# Designing an antibody Fv against YwlE_1

The target is the YwlE_1 protein from Alphaproteobacteria. The site lies mostly on loops and is rich in acidic side chains, with basic residues and a leucine among them.

Target sequence: MRVLFVCTANKLRSPTAEDLFKDFGGLDVLSAGTDTEAPRPLTKELVASADLIFAMEAHHRERIRKKYKQRPADNRIITLHIPDEYERDDPELVALLKARAEPRLHDLCATG

Starting Fv: VH: QVQLVQSGAEVKKPGSSVKVSCKASGGTFGDHLISWVRQAPGQGLEWMGGIIAGRGRINYAQKFQGRVTITADESTSTAYMELSSLRSEDTAVYYCARGDRPDSIDGDYGVWGQGTMVTVSS VL: QSVLTQPPSVSGAPGQRVTISCTGGNSLINPNSDVHWYQQLPGAAPKLLIYGNNKRPSGVPDRFSGSQSGTSASLAITGLQADDEADYYCQSFQRRRRELFFGGGTQLTVL

Predicted structure:
Amino acid sequence: MRVLFVCTANKLRSPTAEDLFKDFGGLDVLSAGTDTEAPRPLTKELVASADLIFAMEAHHRERIRKKYKQRPADNRIITLHIPDEYERDDPELVALLKARAEPRLHDLCATG
Amino acid sequence: QVQLVQSGAEVKKPGSSVKVSCKASGGTFGDHLISWVRQAPGQGLEWMGGIIAGRGRINYAQKFQGRVTITADESTSTAYMELSSLRSEDTAVYYCARGDRPDSIDGDYGVWGQGTMVTVSS
Amino acid sequence: QSVLTQPPSVSGAPGQRVTISCTGGNSLINPNSDVHWYQQLPGAAPKLLIYGNNKRPSGVPDRFSGSQSGTSASLAITGLQADDEADYYCQSFQRRRRELFFGGGTQLTVL
Repeated sequence: MRVLFVCTANKLRSPTAEDLFKDFGGLDVLSAGTDTEAPRPLTKELVASADLIFAMEAHHRERIRKKYKQRPADNRIITLHIPDEYERDDPELVALLKARAEPRLHDLCATG
Repeated sequence: QVQLVQSGAEVKKPGSSVKVSCKASGGTFGDHLISWVRQAPGQGLEWMGGIIAGRGRINYAQKFQGRVTITADESTSTAYMELSSLRSEDTAVYYCARGDRPDSIDGDYGVWGQGTMVTVSS
Repeated sequence: QSVLTQPPSVSGAPGQRVTISCTGGNSLINPNSDVHWYQQLPGAAPKLLIYGNNKRPSGVPDRFSGSQSGTSASLAITGLQADDEADYYCQSFQRRRRELFFGGGTQLTVL
């Protein structure tokens, strides 16, 4: 199963999440950015292949819902509400990701 | 294609306020950072603050906190900067500038207004 | 005074290469930061010259280039031309304070 973390630039928040969870429960964990010049730009193929999407902010989720016809159901596109205030691997960012994303990952693995 | 057009030059007395407008055309407005940058005669660029109107996100430079108010009207694609308690050292050209990347807060100002001269003298 | 330090002036002859440095603390310039550069011709508004450390907007010739290493960024101009005579500013964003800073500026003279 594939989990996709989405922020704007794909340099700070979403790569931190990818690194943090990449060995979680045998999941395929990726990150992408809504910026077309991101290291991994969000694409139709990435969105369509994801079983669960974590959007850092509500506007990331809404852009996914508006732009991509083939996407996970709305209850599988989850907003973490993590603002663009953290450097890469910031301990506060890591704590927020564990608190807000990890429970959803457990739920995904439990239902399979 | 995106353009920023600012309101005209102003002459103000010390202790008054000034409000400068910045109208955007030719692109999206609410998702982009609109910032205010001033330049006193012969001096460098000084960031005052910025807004992403559609996200309700406003940040101010610490130096101007309490004297500057930045607002926007999405229906008219217009940003405003109001600076209060004016002093002679506030004499400067005031620019608005638009970040090129949607939802980015870290600059990349690809579009600038023409500048608004504000002169503070008694 | 500026938290981003640039040399106040640099000069070069037509056809030569010049570099302009921009240094700051780790909170402003680090491997994950984006440094942007602006050119300001006399009497004009600033113009974006380099973004994201090393990327050029459309219409900026490839003789302008940017780089970043450690707590320092650099703008390089090759094939120097009279029209390059201008002021140059670096810019970064301090995320924890949510505050944007310009460098003090560098006046480029073409001799």

Binder residues carry H: (heavy chain) or L: (light chain), target residues have no prefix, and numbering is sequential along each chain. Nothing here is measured: the structures are predicted, and each outcome comes from comparing computed interfaces. Every variant is built on, and compared with, the best design so far, called the incumbent.

## 1. H:Ile105Phe and L:Asn32Gly

H:Ile105 in CDR-H3 rests against Asp84, and L:Asn32 in CDR-L1 against Leu12. Is predicted binding gained or reduced with phenylalanine and glycine in their places?

Greatly reduced. The variant has no reliable placement on the target, so contacts cannot explain the loss. Added bulk or a floppier loop may be responsible.

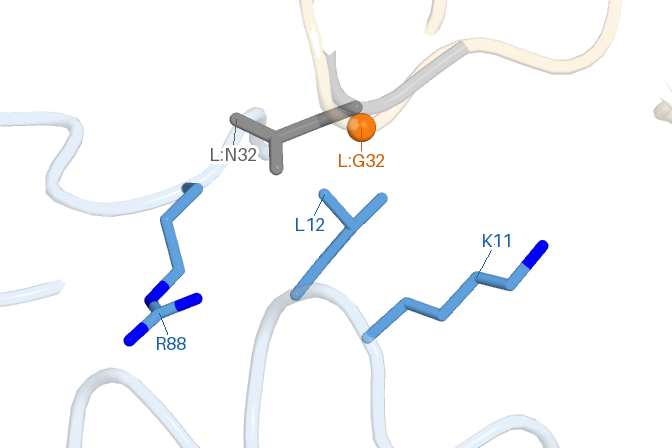
L:Asn32Gly is shown with the old side chain in gray, the new residue in orange and the target's Lys11, Leu12 and Arg88 in blue. Each close-up shows one of several predicted models, with close polar atoms joined by dashes; the discussion ignores those that don't recur across predictions.

## 2. L:Pro31Ser and L:Asp34Glu

In CDR-L1, L:Pro31 has no lasting target contact, while L:Asp34 forms a salt bridge with Lys11. Could these mutations give the binder a tighter hold?

No, a far looser hold is predicted. The binding geometry becomes uncertain. Proline may brace the loop, or the longer acid may fit poorly.

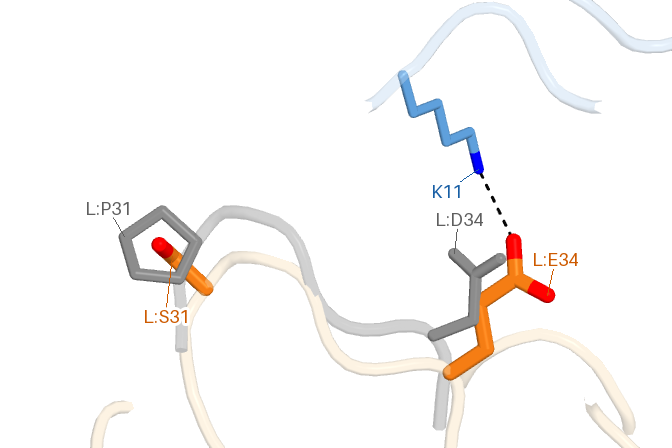
L:Asp34Glu and L:Pro31Ser are shown with Lys11.

## 3. L:Asn32Phe and L:Tyr51Arg

L:Asn32 lies against Leu12, and the framework residue L:Tyr51 leans on Glu37 and hydrogen-bonds to it. Is modelled binding up, down or flat in this variant?

Up, and it becomes the incumbent. L:Phe32 contacts Arg88 as well as Leu12, and L:Arg51 forms a salt bridge with Glu37, while L:Lys55 loses its own. An aromatic ring plausibly suits leucine and arginine neighbours, and a cation suits glutamate, but neither mutation can be credited alone.

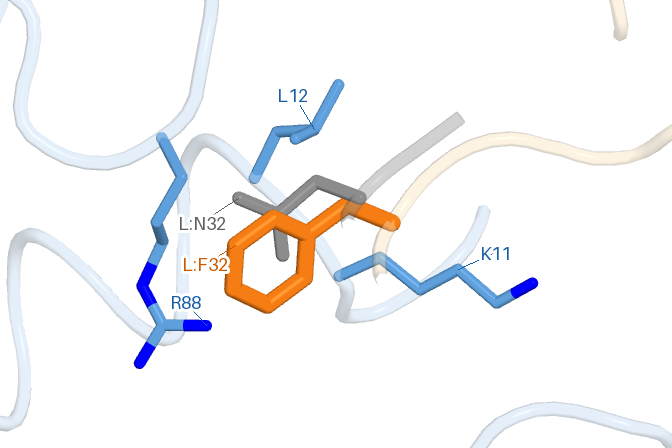
L:Asn32Phe is shown with Lys11, Leu12 and Arg88.

## 4. H:Arg55Leu and L:Ser27Asn

H:Arg55 in CDR-H2 sits against His59, while L:Ser27 in CDR-L1 has no regular partner. Is predicted binding gained or reduced with these mutations?

Gained, and both are carried forward. H:Leu55 keeps the His59 contact, and L:Asn27 only grazes Glu87. Elsewhere, H:Asp103 gains a salt bridge with Arg63, although H:Asp106 comes close to the similarly charged Asp84. Removing a positive charge from the neighbourhood of His59 and Arg63 may relieve repulsion.

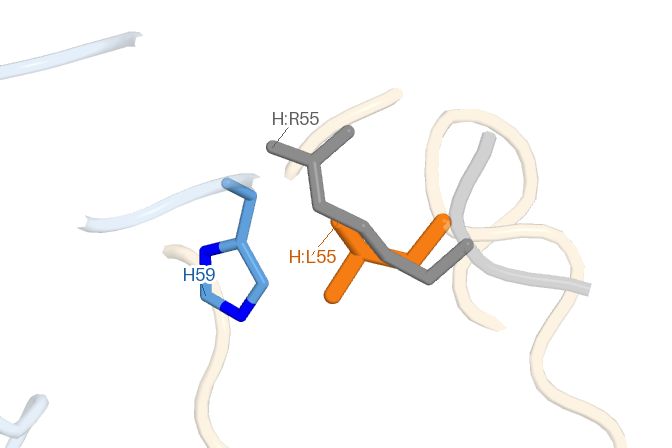
H:Arg55Leu is shown with His59.

## 5. H:Ile105Ser

H:Ile105 presses against Asp84. Could serine here tighten the binder's hold?

Yes, the computed hold is tighter, making this the incumbent. H:Ser105 has no consistent target contact, so no new bond explains the gain. Perhaps Asp84 is better solvated without a greasy side chain against it.

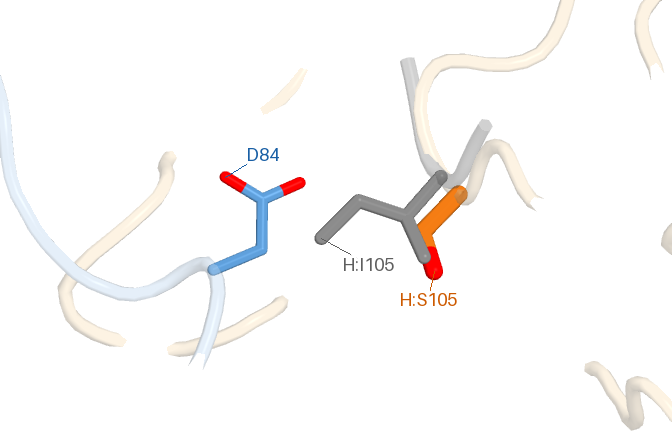
H:Ile105Ser is shown with Asp84.

## 6. H:Leu55Gln

H:Leu55 rests on His59. Up, down or flat: how does glutamine affect predicted binding?

Down, so leucine stays. H:Gln55 keeps the contact and even adds a hydrogen bond to His59. That bond may not repay the cost of stripping water from the amide.

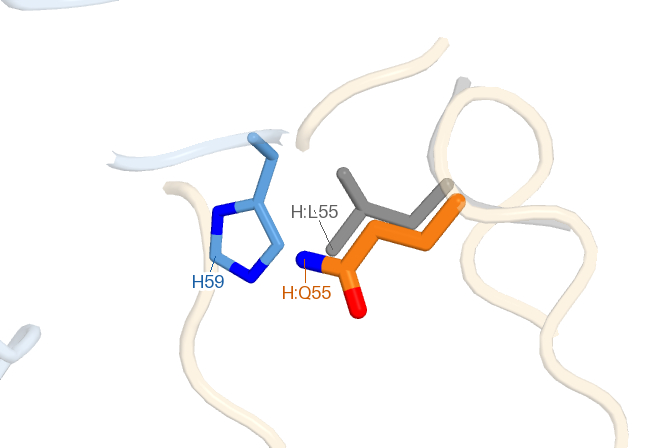
H:Leu55Gln is shown with His59.

## 7. L:Ser33Lys and L:Asp34Glu

In CDR-L1, L:Ser33 has no stable target partner, and L:Asp34 pairs with Lys11. Is binding expected to be gained or reduced with these mutations?

Reduced. L:Lys33 forms a salt bridge with Glu87, and L:Glu34 still pairs with Lys11. However, L:Asn30 loses its hydrogen bond to Glu87, and L:Phe32 comes off Leu12. The longer side chains may displace the loop, costing more than the new bridge earns.

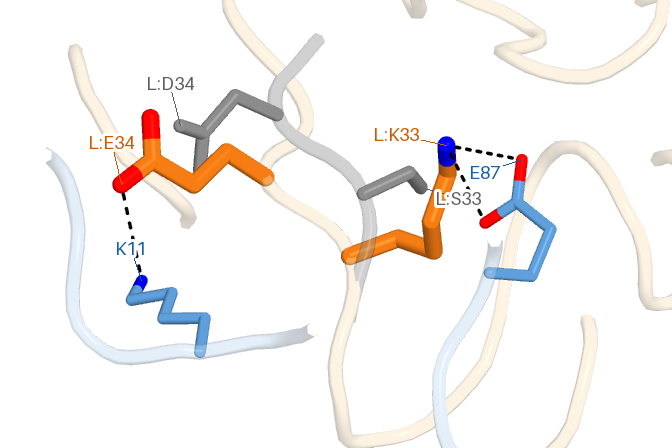
L:Asp34Glu and L:Ser33Lys are shown with Lys11 and Glu87.

## 8. L:Phe32Ile and L:Arg96Asp

L:Phe32 lies against Leu12 and Arg88, while L:Arg96 in CDR-L3 forms salt bridges with Asp90 and Glu92. Could this variant grip the target more tightly?

No, its predicted grip is much looser. No dependable complex emerges, so there are no contacts to inspect. Placing an acid opposite acids is a likely cause, though losing the ring may contribute.

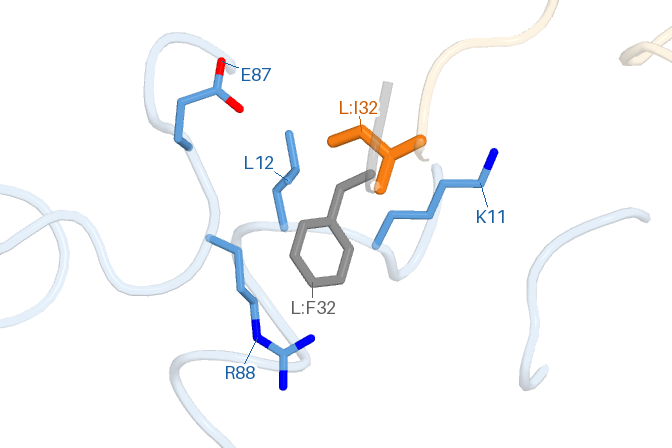
L:Phe32Ile is shown with Lys11, Leu12, Glu87 and Arg88.

## 9. H:Arg57His and L:Arg98Asn

H:Arg57 in CDR-H2 forms a salt bridge with Glu57, as L:Arg98 in CDR-L3 does with Glu85. Do these mutations send computed binding up or down, or leave it flat?

Down. H:His57 merely brushes Glu57, and L:Asn98 hardly reaches Asp84 and Glu85. These shorter, largely neutral side chains probably lack the reach and charge that the glutamates favor.

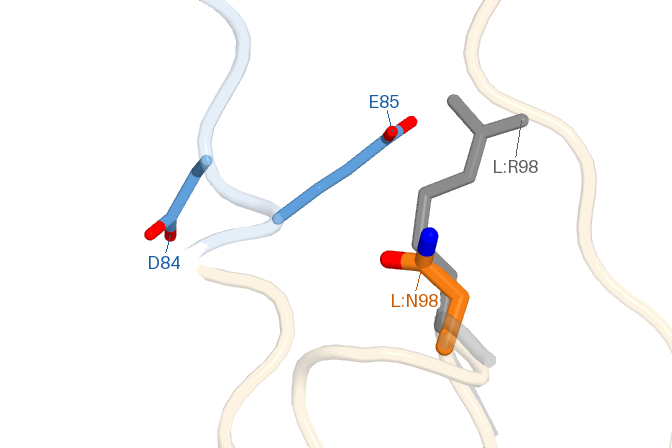
L:Arg98Asn is shown with Asp84 and Glu85.

## 10. H:Arg101His and L:Arg96Ser

H:Arg101 in CDR-H3 forms salt bridges with Asp35 and Glu37, and L:Arg96 with Asp90 and Glu92. Is modelled binding gained or reduced in this variant?

Sharply reduced. H:His101 still touches Asp35 and Glu37 and hydrogen-bonds to the latter, while L:Ser96 only skims Glu85. Neither position keeps its salt bridges, which likely explains the loss.

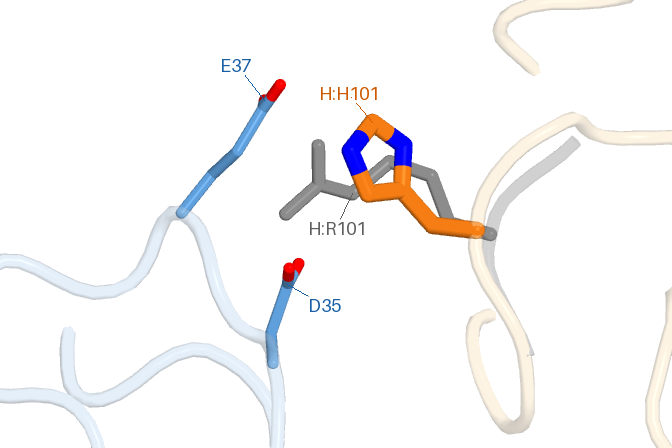
H:Arg101His is shown with Asp35 and Glu37.

## 11. H:Arg101Lys and H:Asp103Ser

H:Arg101 pairs with Asp35 and Glu37, while its CDR-H3 neighbour H:Asp103 touches His59 and pairs with Arg63. Could these mutations strengthen the hold?

No, a much weaker hold is predicted. H:Lys101 preserves the salt bridges, though it leans on Asp35 rather than Glu37. H:Ser103 makes only faint contact with Thr8 and His59. The lost Arg63 bridge is the likelier cause, but lysine's effect is not isolated.

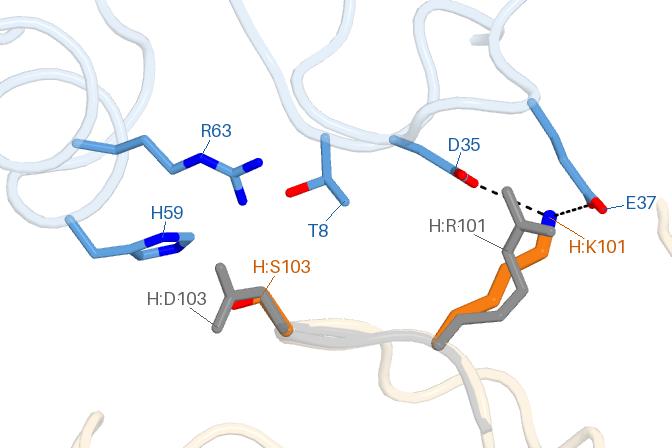
H:Arg101Lys and H:Asp103Ser are shown with Thr8, Asp35, Glu37, His59 and Arg63.

## 12. L:Arg98Lys

L:Arg98 lies against Glu85 in a salt bridge. Up, down or flat: what does lysine do to predicted binding?

Essentially flat, and the incumbent stays. L:Lys98 makes the same contacts, suggesting that either long, positive side chain serves here.

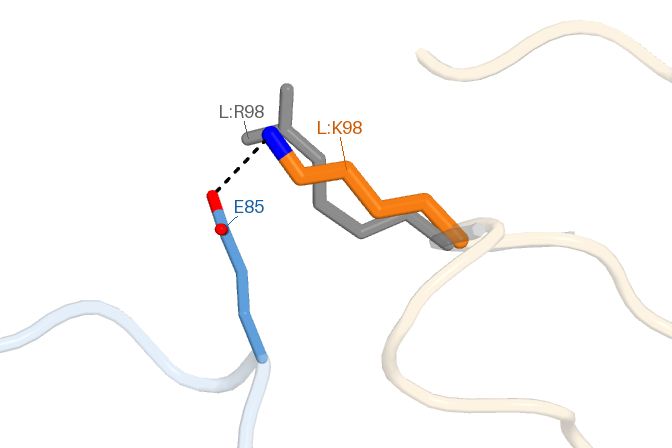
L:Arg98Lys is shown with Glu85.

## 13. H:Leu55Arg

H:Leu55 contacts His59. Is computed binding gained or reduced when the original arginine returns?

Greatly reduced. H:Arg55 still meets His59, but L:Asn30 loses its hydrogen bond to Glu87, and L:Arg95 no longer nestles against Asp84. These light-chain losses suggest that a poorly tolerated charge shifts the whole Fv. This lone reversion shows that leucine matters in its own right.

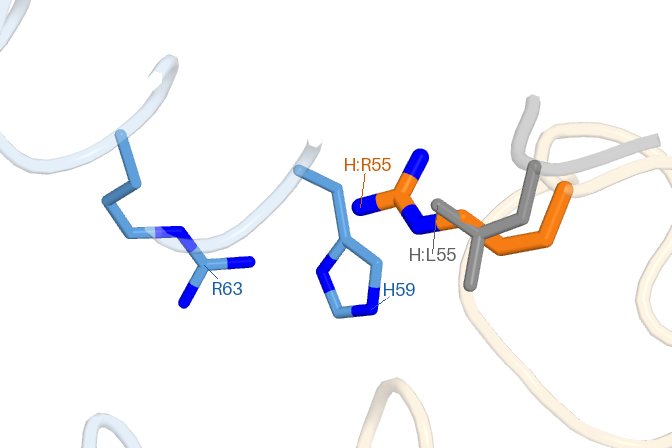
H:Leu55Arg is shown with His59 and Arg63.

## 14. H:Arg101His and H:Tyr109Met

H:Arg101 bridges to Asp35 and Glu37, while H:Tyr109, also in CDR-H3, has no persistent target contact. Could this pair of mutations give a tighter hold?

No, the modelled hold is looser. H:His101 again trades salt bridges for a hydrogen bond to Glu37, which probably outweighs a new contact between L:Arg95 and Tyr86. H:Met109 finds no steady partner. The loss is smaller than in variant 10, hinting that L:Arg96Ser does additional harm there.

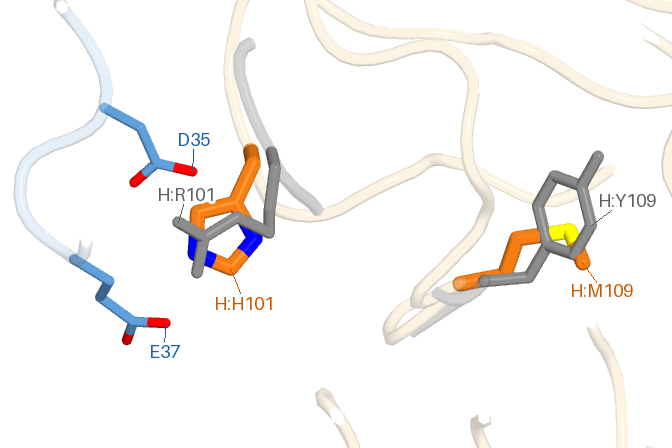
H:Arg101His and H:Tyr109Met are shown with Asp35 and Glu37.

## The resulting design

Variant 5 is the best overall, with far better predicted binding than the start. It carries H:Arg55Leu, H:Ile105Ser, L:Ser27Asn, L:Asn32Phe and L:Tyr51Arg.

Final Fv: VH: QVQLVQSGAEVKKPGSSVKVSCKASGGTFGDHLISWVRQAPGQGLEWMGGIIAGLGRINYAQKFQGRVTITADESTSTAYMELSSLRSEDTAVYYCARGDRPDSSDGDYGVWGQGTMVTVSS VL: QSVLTQPPSVSGAPGQRVTISCTGGNNLINPFSDVHWYQQLPGAAPKLLIRGNNKRPSGVPDRFSGSQSGTSASLAITGLQADDEADYYCQSFQRRRRELFFGGGTQLTVL

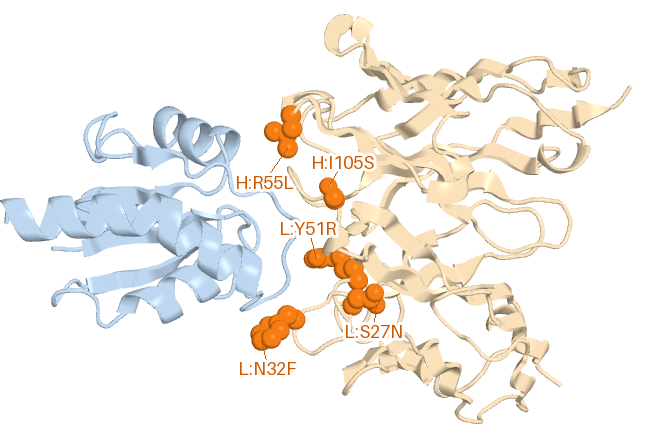
The final complex is shown with the target in pale blue, the binder in pale orange and the mutated side chains as orange spheres.

## What this target wants from a binder

The predictions favor long, positive side chains facing the target's acids. H:Arg57 meets Glu57, H:Arg101 meets Asp35 and Glu37, L:Arg95 meets Asp84, and L:Arg96 meets Asp90 and Glu92. Either arginine or lysine at L:98 suits Glu85. L:Arg51 also pairs with Glu37, as does L:Lys55 in the final model. Aspartates at H:103 and L:34 answer the basic Arg63 and Lys11.

Away from the salt bridges, the models prefer leucine at H:55 against His59, and small, polar serine over isoleucine at H:105. Single mutations support these two choices and the tolerance at L:98. The rest, including an aromatic ring at L:32 against Leu12 and Arg88, depends on paired mutations or contacts alone.

The predictions argue against neutralizing or reversing the paired charges, placing glutamine or especially arginine at H:55, and lengthening L:33 and L:34 together. A new hydrogen bond or salt bridge should be weighed against the contacts it displaces.